# Interface changes in a minibinder for a Nocardia puris primase/polymerase domain protein

The target is the DNA primase/polymerase bifunctional N-terminal domain-containing protein from Nocardia puris.

Target sequence: MPEMSGFIGSCVTPHEVAYVYRERLGLPVDQNDVNLSVLTSDRLGVVEMPEPVGRLVSRHLPTAAVLGHPRRRQWRFLVRPSRVVIGELTARALAERGVITLAPDSRVPLPTSSHTGWYWITAPRRAPDTNTGTGSGSGSGVMVLPPSDQILNAAKSASYQALPLIPNREVRLP

Starting binder: MKIETNVYRDSNGILVLEIAIEEMVKVDGKLEKLKILILIYESGSIEIFISLGKEYNLYIRIN

The predicted pose of the binder on its target:
């Protein structure tokens, strides 16, 4: 696991883990849940995809924050929701191959010391503070999230590359 | 037949022309969806994705 898993593993309590997520990583964790999670919103989205697809997408976007679930074989990319249209036909095709943007207000579990099955493939990063100096109390560094359309556009090619090349084992054309 | 087009820049800043096509075709008396996605990159590369129904897929890349 990247450095994030090791750091969380040293935390003793859910409050310590929540503090790390909120204050060190800038994730808006739900304080009312001992199983730490975030809710998707107009500022934080998630694109979920099969692990083989996600591996290819992350090669194109290596700094994107990614959650993985080995047993479910699912990866989740943290994104900034984008107004850029990706096309209805293409969006449906992606969904059929398991590339799905989670609906708003979806609960997204985060890795904790008590193991939820999710772990960081790539932990989120805050943008370096440029020219704001040592301002106190602001914590105003912006978490750098790729726009959702960027992840979805990368997934167009990746979702097909992750499938077997022709002939597909299941191709039975008359 | 439905056709959609889009133009965007990929993660490397390369301009991409996208053409998405959906058509209903008859296979063994049953209607299935034929889907074609064509990505034409400013770099000269072309990717073509074809699917028929739920389980048949073809991927072609031209560099």
């Amino acid at each position: 696991m990247p450095e994030m898993s090791g750091f969380i593993g040293s935390c003793v309590t859910p409050h310590e883990v929540a503090y790390v997520y909120r204050e060190r990583l800038g994730l808006p964790v739900d304080q009312n849940d001992v199983n730490l999670s975030v809710l998707t919103s107009d500022r934080l989205g998630v694109v979920e995809m099969p692990e083989p697809v996600g591996r290819l997408v992350s090669r194109h976007l290596p700094t994107a924050a990614v959650l993985g679930h080995p047993r479910r074989r699912q990866w989740r990319f943290l994104v900034r929701p984008s107004r850029v249209v990706i096309g209805e036909l293409t969006a449906r095709a992606l969904a059929e191959r398991g590339v799905i943007t989670l609906a708003p207000d979806s609960r997204v579990p985060l890795p904790t010391s008590s193991h939820t099955g999710w772990y960081w493939i790539t932990a989120p990063r805050r943008a370096p503070d440029t020219n704001t100096g040592t301002g106190s109390g602001s914590g105003s560094g912006v978490m750098v999230l790729p726009p959702s359309d960027q992840i979805l556009n990368a997934a167009k090619s990746a979702s097909y590359q992750a499938l077997p090349l022709i002939p597909n084992r299941e191709v039975r054309l008359p | 037949m439905k056709i959609e087009t889009n133009v965007y820049r990929d993660s490397n800043g390369i301009l991409v022309l996208e053409i998405a096509i959906e058509e209903m075709v008859k296979v063994d008396g049953k209607l299935e969806k034929l889907k074609i996605l064509i990505l034409i990159y400013e770099s000269g590369s072309i990717e073509i994705f074809i699917s028929l129904g739920k389980e048949y897929n073809l991927y072609i890349r031209i560099n």

All structures and outcomes here are computed, and none rests on a measurement.

## Contacts near target L61, N153 and S157

The first design is Y8H/I21N. Binder Y8 rests against target N153, while I21 grazes target L89. Predicted binding strength shrinks sharply, so the starting binder remains the incumbent. No reliable complex emerges. A smaller ring at position 8 or a polar residue in place of the strand's isoleucine could be responsible.

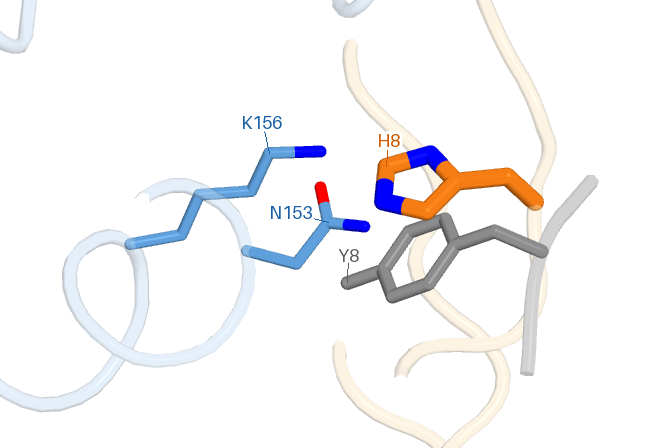
Y8H overlaid on the incumbent's pose near target N153 and K156, with the old side chain gray, the new one orange and target residues blue. The close-ups each come from a single predicted structure, whose polar contacts are dashed; some don't hold up in repeat predictions, and the text doesn't count them.

S11Q/E55N changes a loop serine that touches target L61 and a glutamate with no steady partner. The binding outlook is likely neutral, and the incumbent stays. Q11 contacts target L61 and hydrogen bonds to H60, while N55 brushes target I166. These added contacts apparently contribute little.

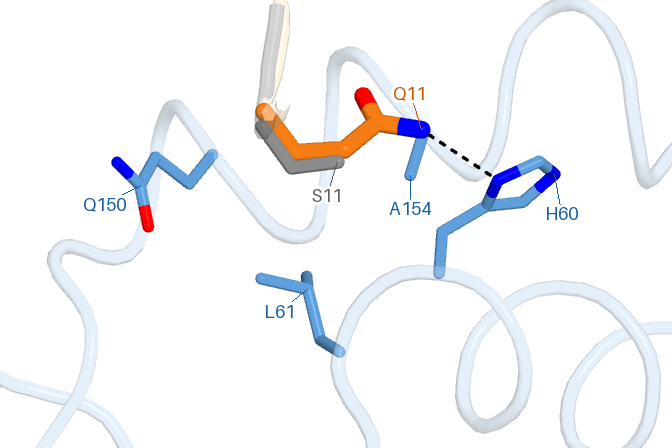
S11Q with target H60, L61, Q150 and A154.

E47G/I50R alters binder strand 4, where E47 hydrogen bonds to target S157 and I50 grazes target Y160. Predicted affinity is far lower than the incumbent's. The binder cannot be placed reliably. Glycine may loosen the strand, and arginine may disturb a position suited to a hydrophobic residue.

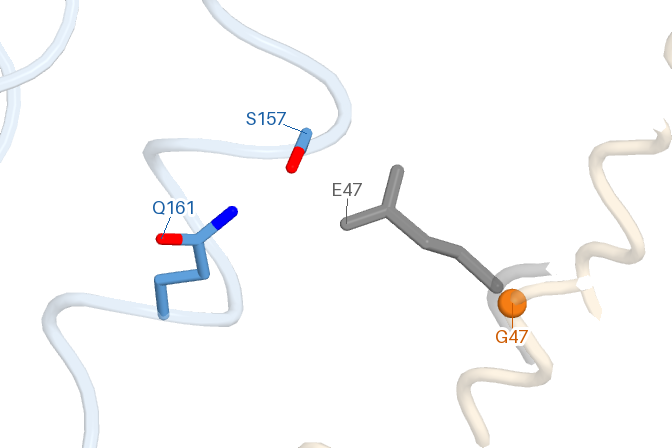
E47G overlaid on the incumbent's pose, with target S157 and Q161.

## The target's V85–R92 stretch and K156–Y160 helix face

In E4H/E47V, the original E4 lies along target G87, E88 and L89 and hydrogen bonds to the backbone of the latter two, while E47 bonds to target S157. Modelled binding drops steeply. No dependable pose results. Histidine may fail to reproduce the backbone bonds, although the valine could also be at fault.

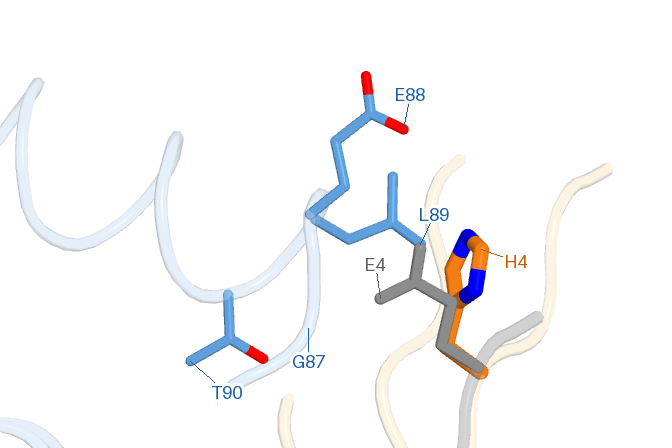
E4H overlaid on the incumbent's pose, with target G87, E88, L89 and T90.

N6W/E55Y replaces an asparagine bonded to the backbone of target V85 and the unengaged E55. The variant is expected to keep about the incumbent's affinity and is not adopted. W6 retains the bond and meets target I86 and G87. Y55 reaches target I166, and binder Y59 touches target S157 as E47 loses its bond there. The gains and loss may offset each other.

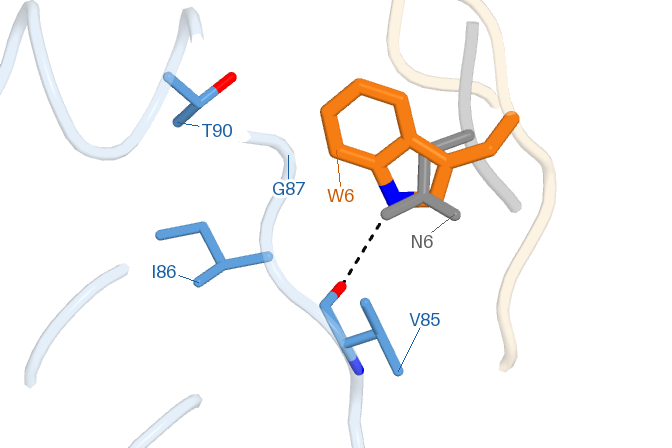
N6W with target V85, I86, G87 and T90, the old binder overlaid on the new pose.

F49Y/Y56F adds a hydroxyl to F49, which lies against target S157 and Y160, and removes one from Y56, which has no steady target contact. Predicted binding strength shrinks. The pose is uncertain, so contacts cannot explain the loss or assign it to either change.

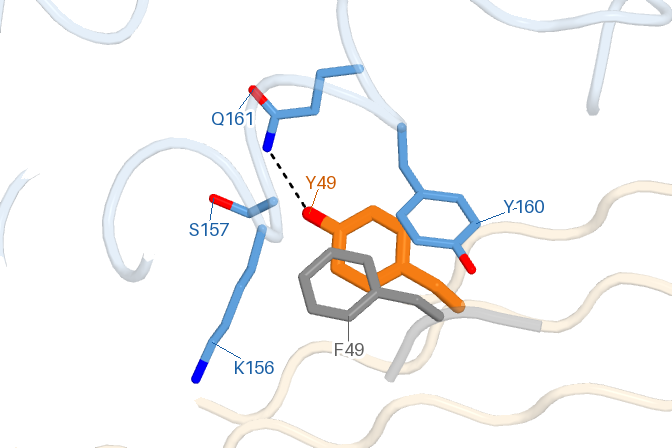
F49Y with target K156, S157, Y160 and Q161.

E18H/Y56D changes Y56 together with a glutamate that hydrogen bonds to target T90 and forms a salt bridge with K156. The predicted binding outlook is strongly negative. No reliable complex is found. Histidine may be a poor substitute for the carboxylate, and aspartate generally favors strands less than tyrosine does.

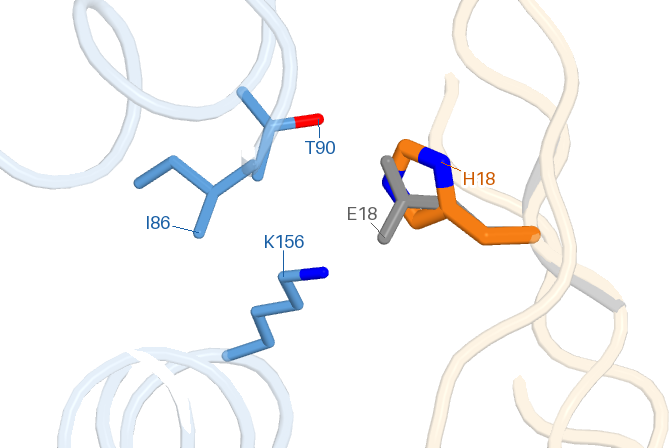
E18H overlaid on the incumbent's pose, with target I86, T90 and K156.

I21W/E55T replaces an isoleucine at the fringe of target L89 and the unpartnered E55. Predicted affinity is similar to that of the incumbent, which stays. W21 only skims target L89, and T55 skims I166, suggesting that neither position carries much of the interface.

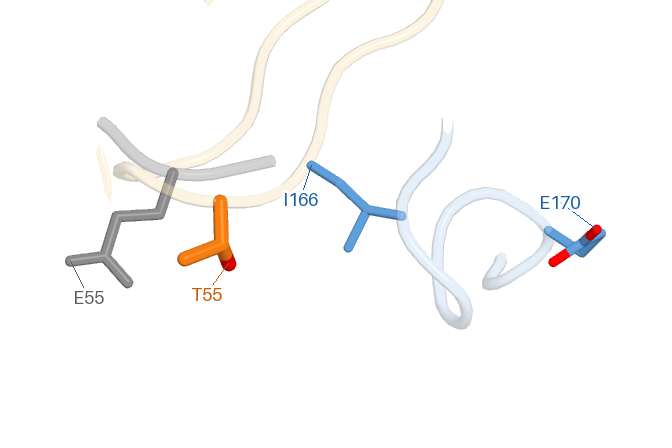
E55T with target I166 and E170.

E4Y/E22Q replaces two binder glutamates: E4 bonds to the target backbone at E88 and L89, and E22 touches target L89 and pairs with R92. Modelled binding drops sharply. The binder has no dependable placement. Glutamine cannot form the salt bridge and tyrosine may fit poorly against the backbone, so either could contribute.

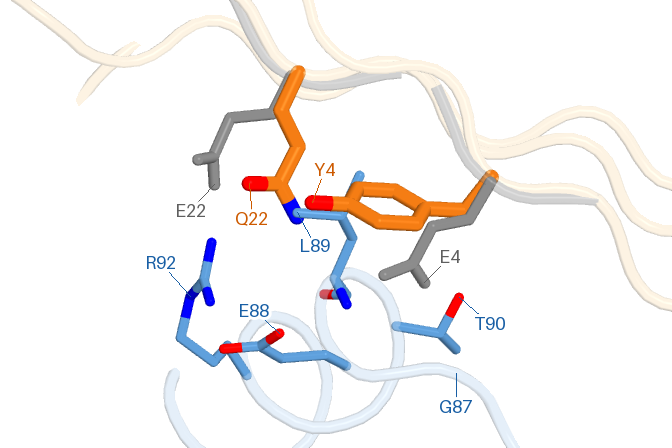
E4Y/E22Q overlaid on the incumbent's pose, with target G87 through T90 and R92.

S43D/S45K puts charges in place of a loop serine and a strand 4 serine, neither in steady contact with the target. The computed consequence for complex formation is negligible, and the incumbent stays. Binder Y8 gains contact with target K156, but both new residues remain unengaged, probably explaining their tolerance.

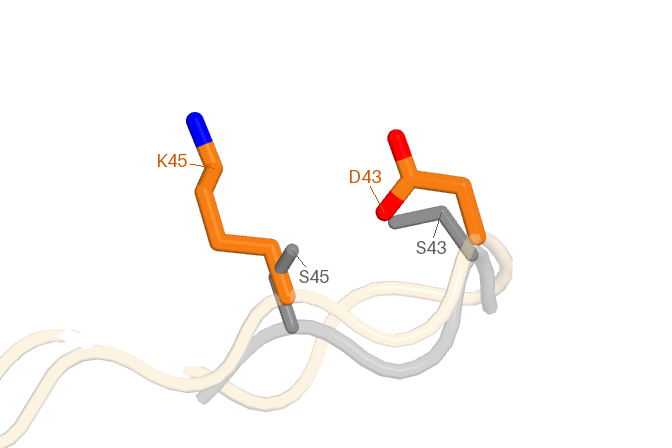
S43D/S45K, with no target residue close enough to be drawn.

## The target helices bearing A93 and K156

K35Y/F49Y replaces a lysine paired with target E96 and the phenylalanine against target S157 and Y160. The variant is predicted to gain substantial affinity and becomes the incumbent. Y35 hydrogen bonds to target T90 and covers A93, while Y49 spans target K156, S157 and Y160. Binder S51 and Y59 gain contacts with target Y160 and S157, respectively, although E18 loses its salt bridge and E47 its hydrogen bond. Broader aromatic coverage plausibly outweighs these losses. F49Y also appeared in the unfavorable F49Y/Y56F, so it does not guarantee a gain, and neither tyrosine is tested alone.

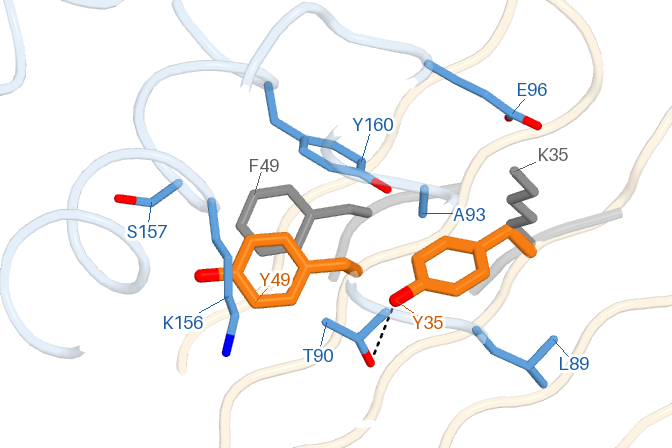
K35Y/F49Y with target L89, T90, A93, E96, K156, S157 and Y160.

E18K/Y41F reverses the charge of E18, still bonded to target T90, and removes the hydroxyl of Y41, which grazes target N153. Predicted binding strength shrinks greatly. No pose is reliable. Lysine cannot accept a side-chain hydrogen bond and may be repelled by target K156, though Y41F could share the cost.

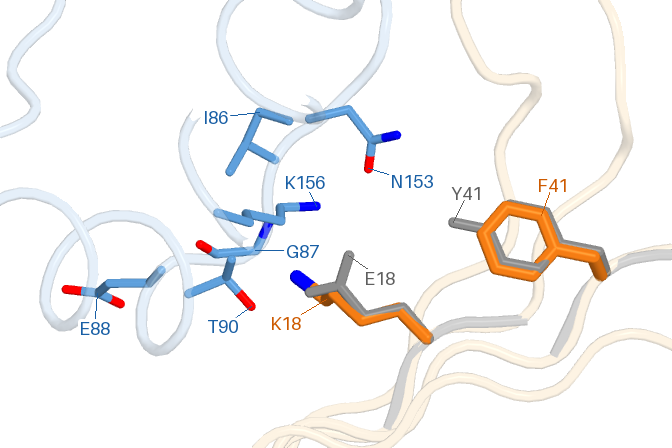
E18K/Y41F overlaid on the incumbent's pose, with target I86, G87, E88, T90, N153 and K156.

L39F/E47D enlarges a leucine that just reaches target N153 and K156 and shortens the now unengaged E47. The predicted binding outlook is positive, and both changes join the incumbent. F39 lies against target K156, while D47 has no steady partner. The pose shifts: E18 gains a bond to the backbone of target G87, and Y35 trades its bond to target T90 for contact with R92 and E96. Binder K33 leaves the like-charged target R92, and Y59 leaves target S157. The ring may suit the lysine's aliphatic stem, but its effect cannot be separated from that of E47D.

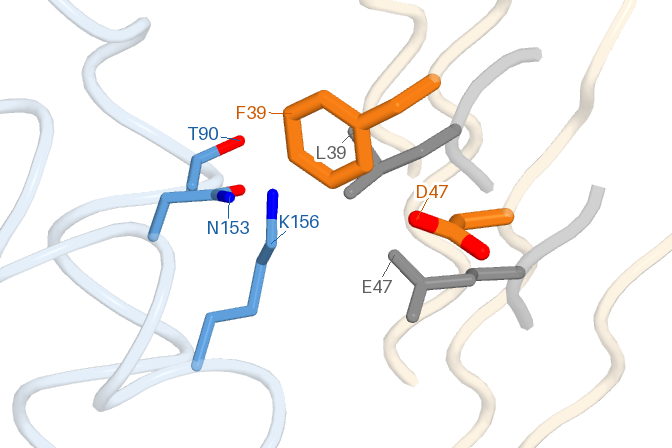
L39F/E47D with target T90, N153 and K156.

F39E/E55D replaces that ring against target K156 and shortens E55, now at the fringe of target I166 and R169. Predicted affinity is far lower than the incumbent's. E39 forms a salt bridge with target K156, and binder L37, Y41 and Y59 gain contacts. However, E18 loses its bond to target G87, and Y35 loses target R92 and E96. Since other changes at position 55 were tolerated, the likelier cause is that a charge pair poorly replaces the ring.

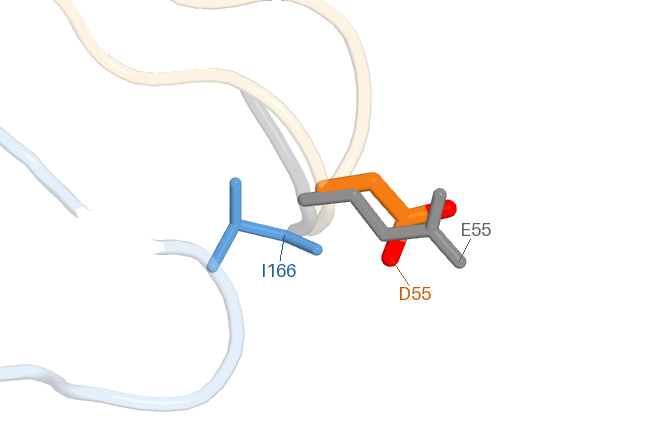
E55D with target I166.

## Around target L89, E96 and Y160

A20Y/N57Q enlarges an alanine against target L89 and an asparagine that bonds to target R97 and touches Y160. Modelled binding drops steeply. Both new residues keep those partners, and E18 gains contact with target T90, but binder K2 loses target L89 and E4 draws away from target E88. The bulky tyrosine may displace the neighboring strand, although N57Q could also matter.

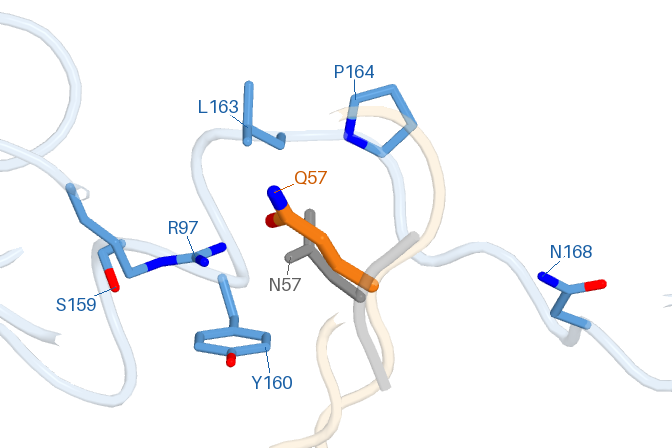
N57Q with target R97, S159, Y160, L163, P164 and N168.

K2A/K33H replaces two lysines: K2 touches target L89 near the like-charged R92, and K33 pairs with target E96. The computed consequence for complex formation is essentially nil, and the incumbent stays. A2 still touches target L89, H33 contacts and hydrogen bonds to target E96, and binder S51 gains a bond to target Y160. Relief of repulsion may balance the lost salt bridge.

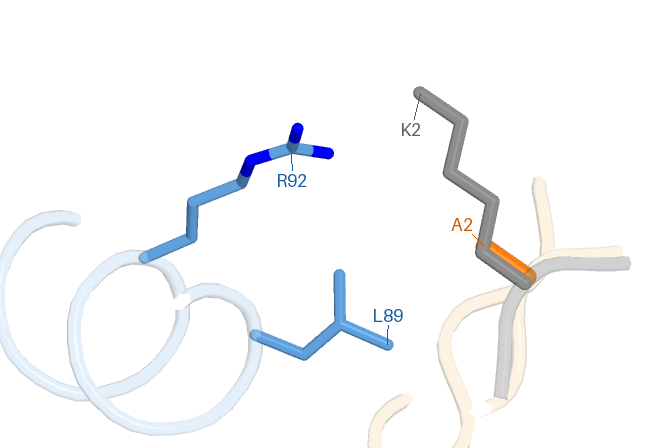
K2A with target L89 and R92.

E18Q/S51R changes the glutamate bonded to target T90 and the G87 backbone, along with a serine against target Y160. The variant is expected to lose a great deal of affinity. It has no dependable pose. The neutral amide may replace the carboxylate poorly, or arginine may crowd target Y160.

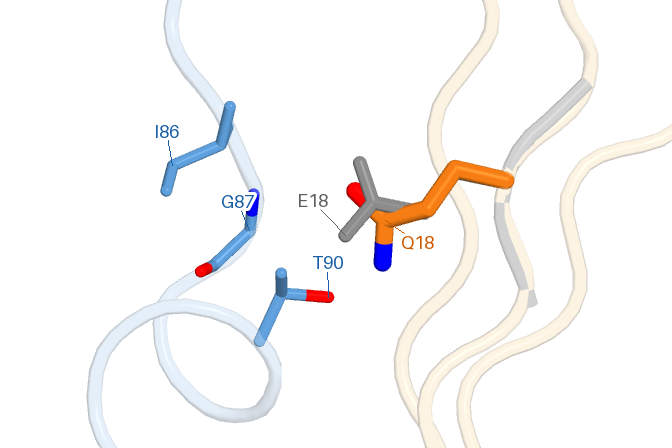
E18Q overlaid on the incumbent's pose, with target I86, G87 and T90.

Y35M/I50R replaces the ring lying across target R92, A93 and E96 and the isoleucine grazing target Y160. Predicted binding strength shrinks sharply. M35 touches target L89 instead, and R50 finds no steady partner. Binder S11 loses a bond to target S82, and L37 loses target A93. Reduced helix coverage is a plausible cause, but I50R appears in both this loss and an earlier one and may be harmful itself.

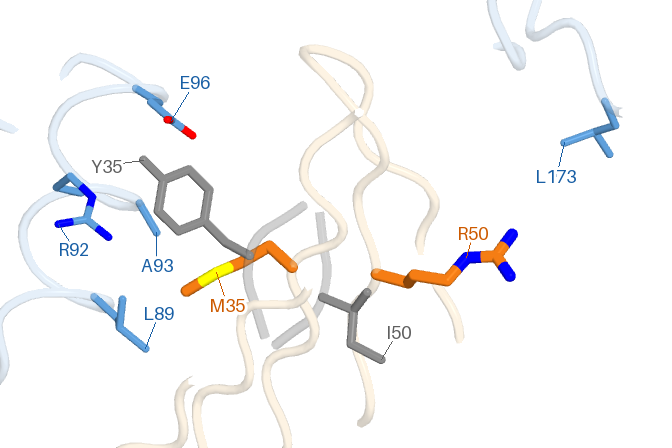
Y35M/I50R with target L89, R92, A93, E96 and L173.

## What the target favors

The best design overall carries K35Y/L39F/E47D/F49Y. It has a confidently modelled interface and is predicted to bind far better than the starting binder.

Final binder: MKIETNVYRDSNGILVLEIAIEEMVKVDGKLEKLYILIFIYESGSIDIYISLGKEYNLYIRIN

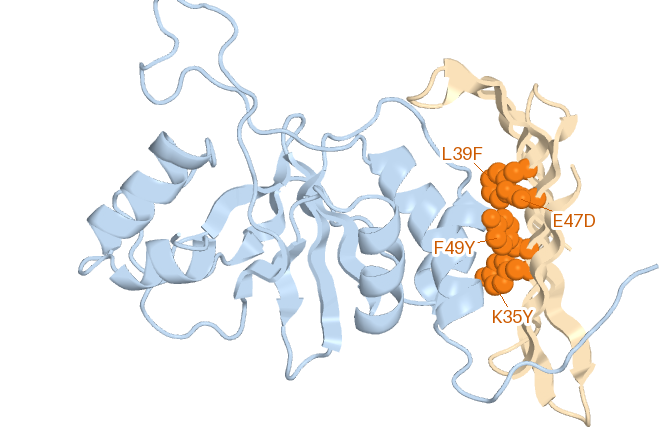
The final complex, with the target pale blue, the binder pale orange and side chains that differ from the start as orange spheres.

The predictions favor aromatic side chains laid across the target's helices: binder Y35 over target R92, A93 and E96, F39 against target K156, and Y49 along target K156, S157 and Y160, with a hydrogen bond to S157. Even beside charged target residues, designs with rings at positions 35 and 39 fare better than those with salt bridges there. All changes came in pairs, so individual roles remain inferences.

They also favor keeping glutamate at binder positions 4 and 18. E4 bonds to the target backbone at E88 and L89, and E18 to target T90 and the G87 backbone. Every design replacing either is predicted to bind far worse. Nearby, a small A20 against target L89 and an acidic E22 paired with target R92 appear worth retaining. Binder L37 adds hydrophobic contact with target T90 and A93, while S11 bonds to target S82 and D149, and N57 to target R97.

The predictions argue against bulk at binder position 20, an acid at 39, arginine at 50 or 51, and removal of the ring at 35. The changes tried at binder positions 2, 6, 11, 33, 43 and 45 are tolerated without benefit, so an added contact alone is no assurance of stronger predicted binding.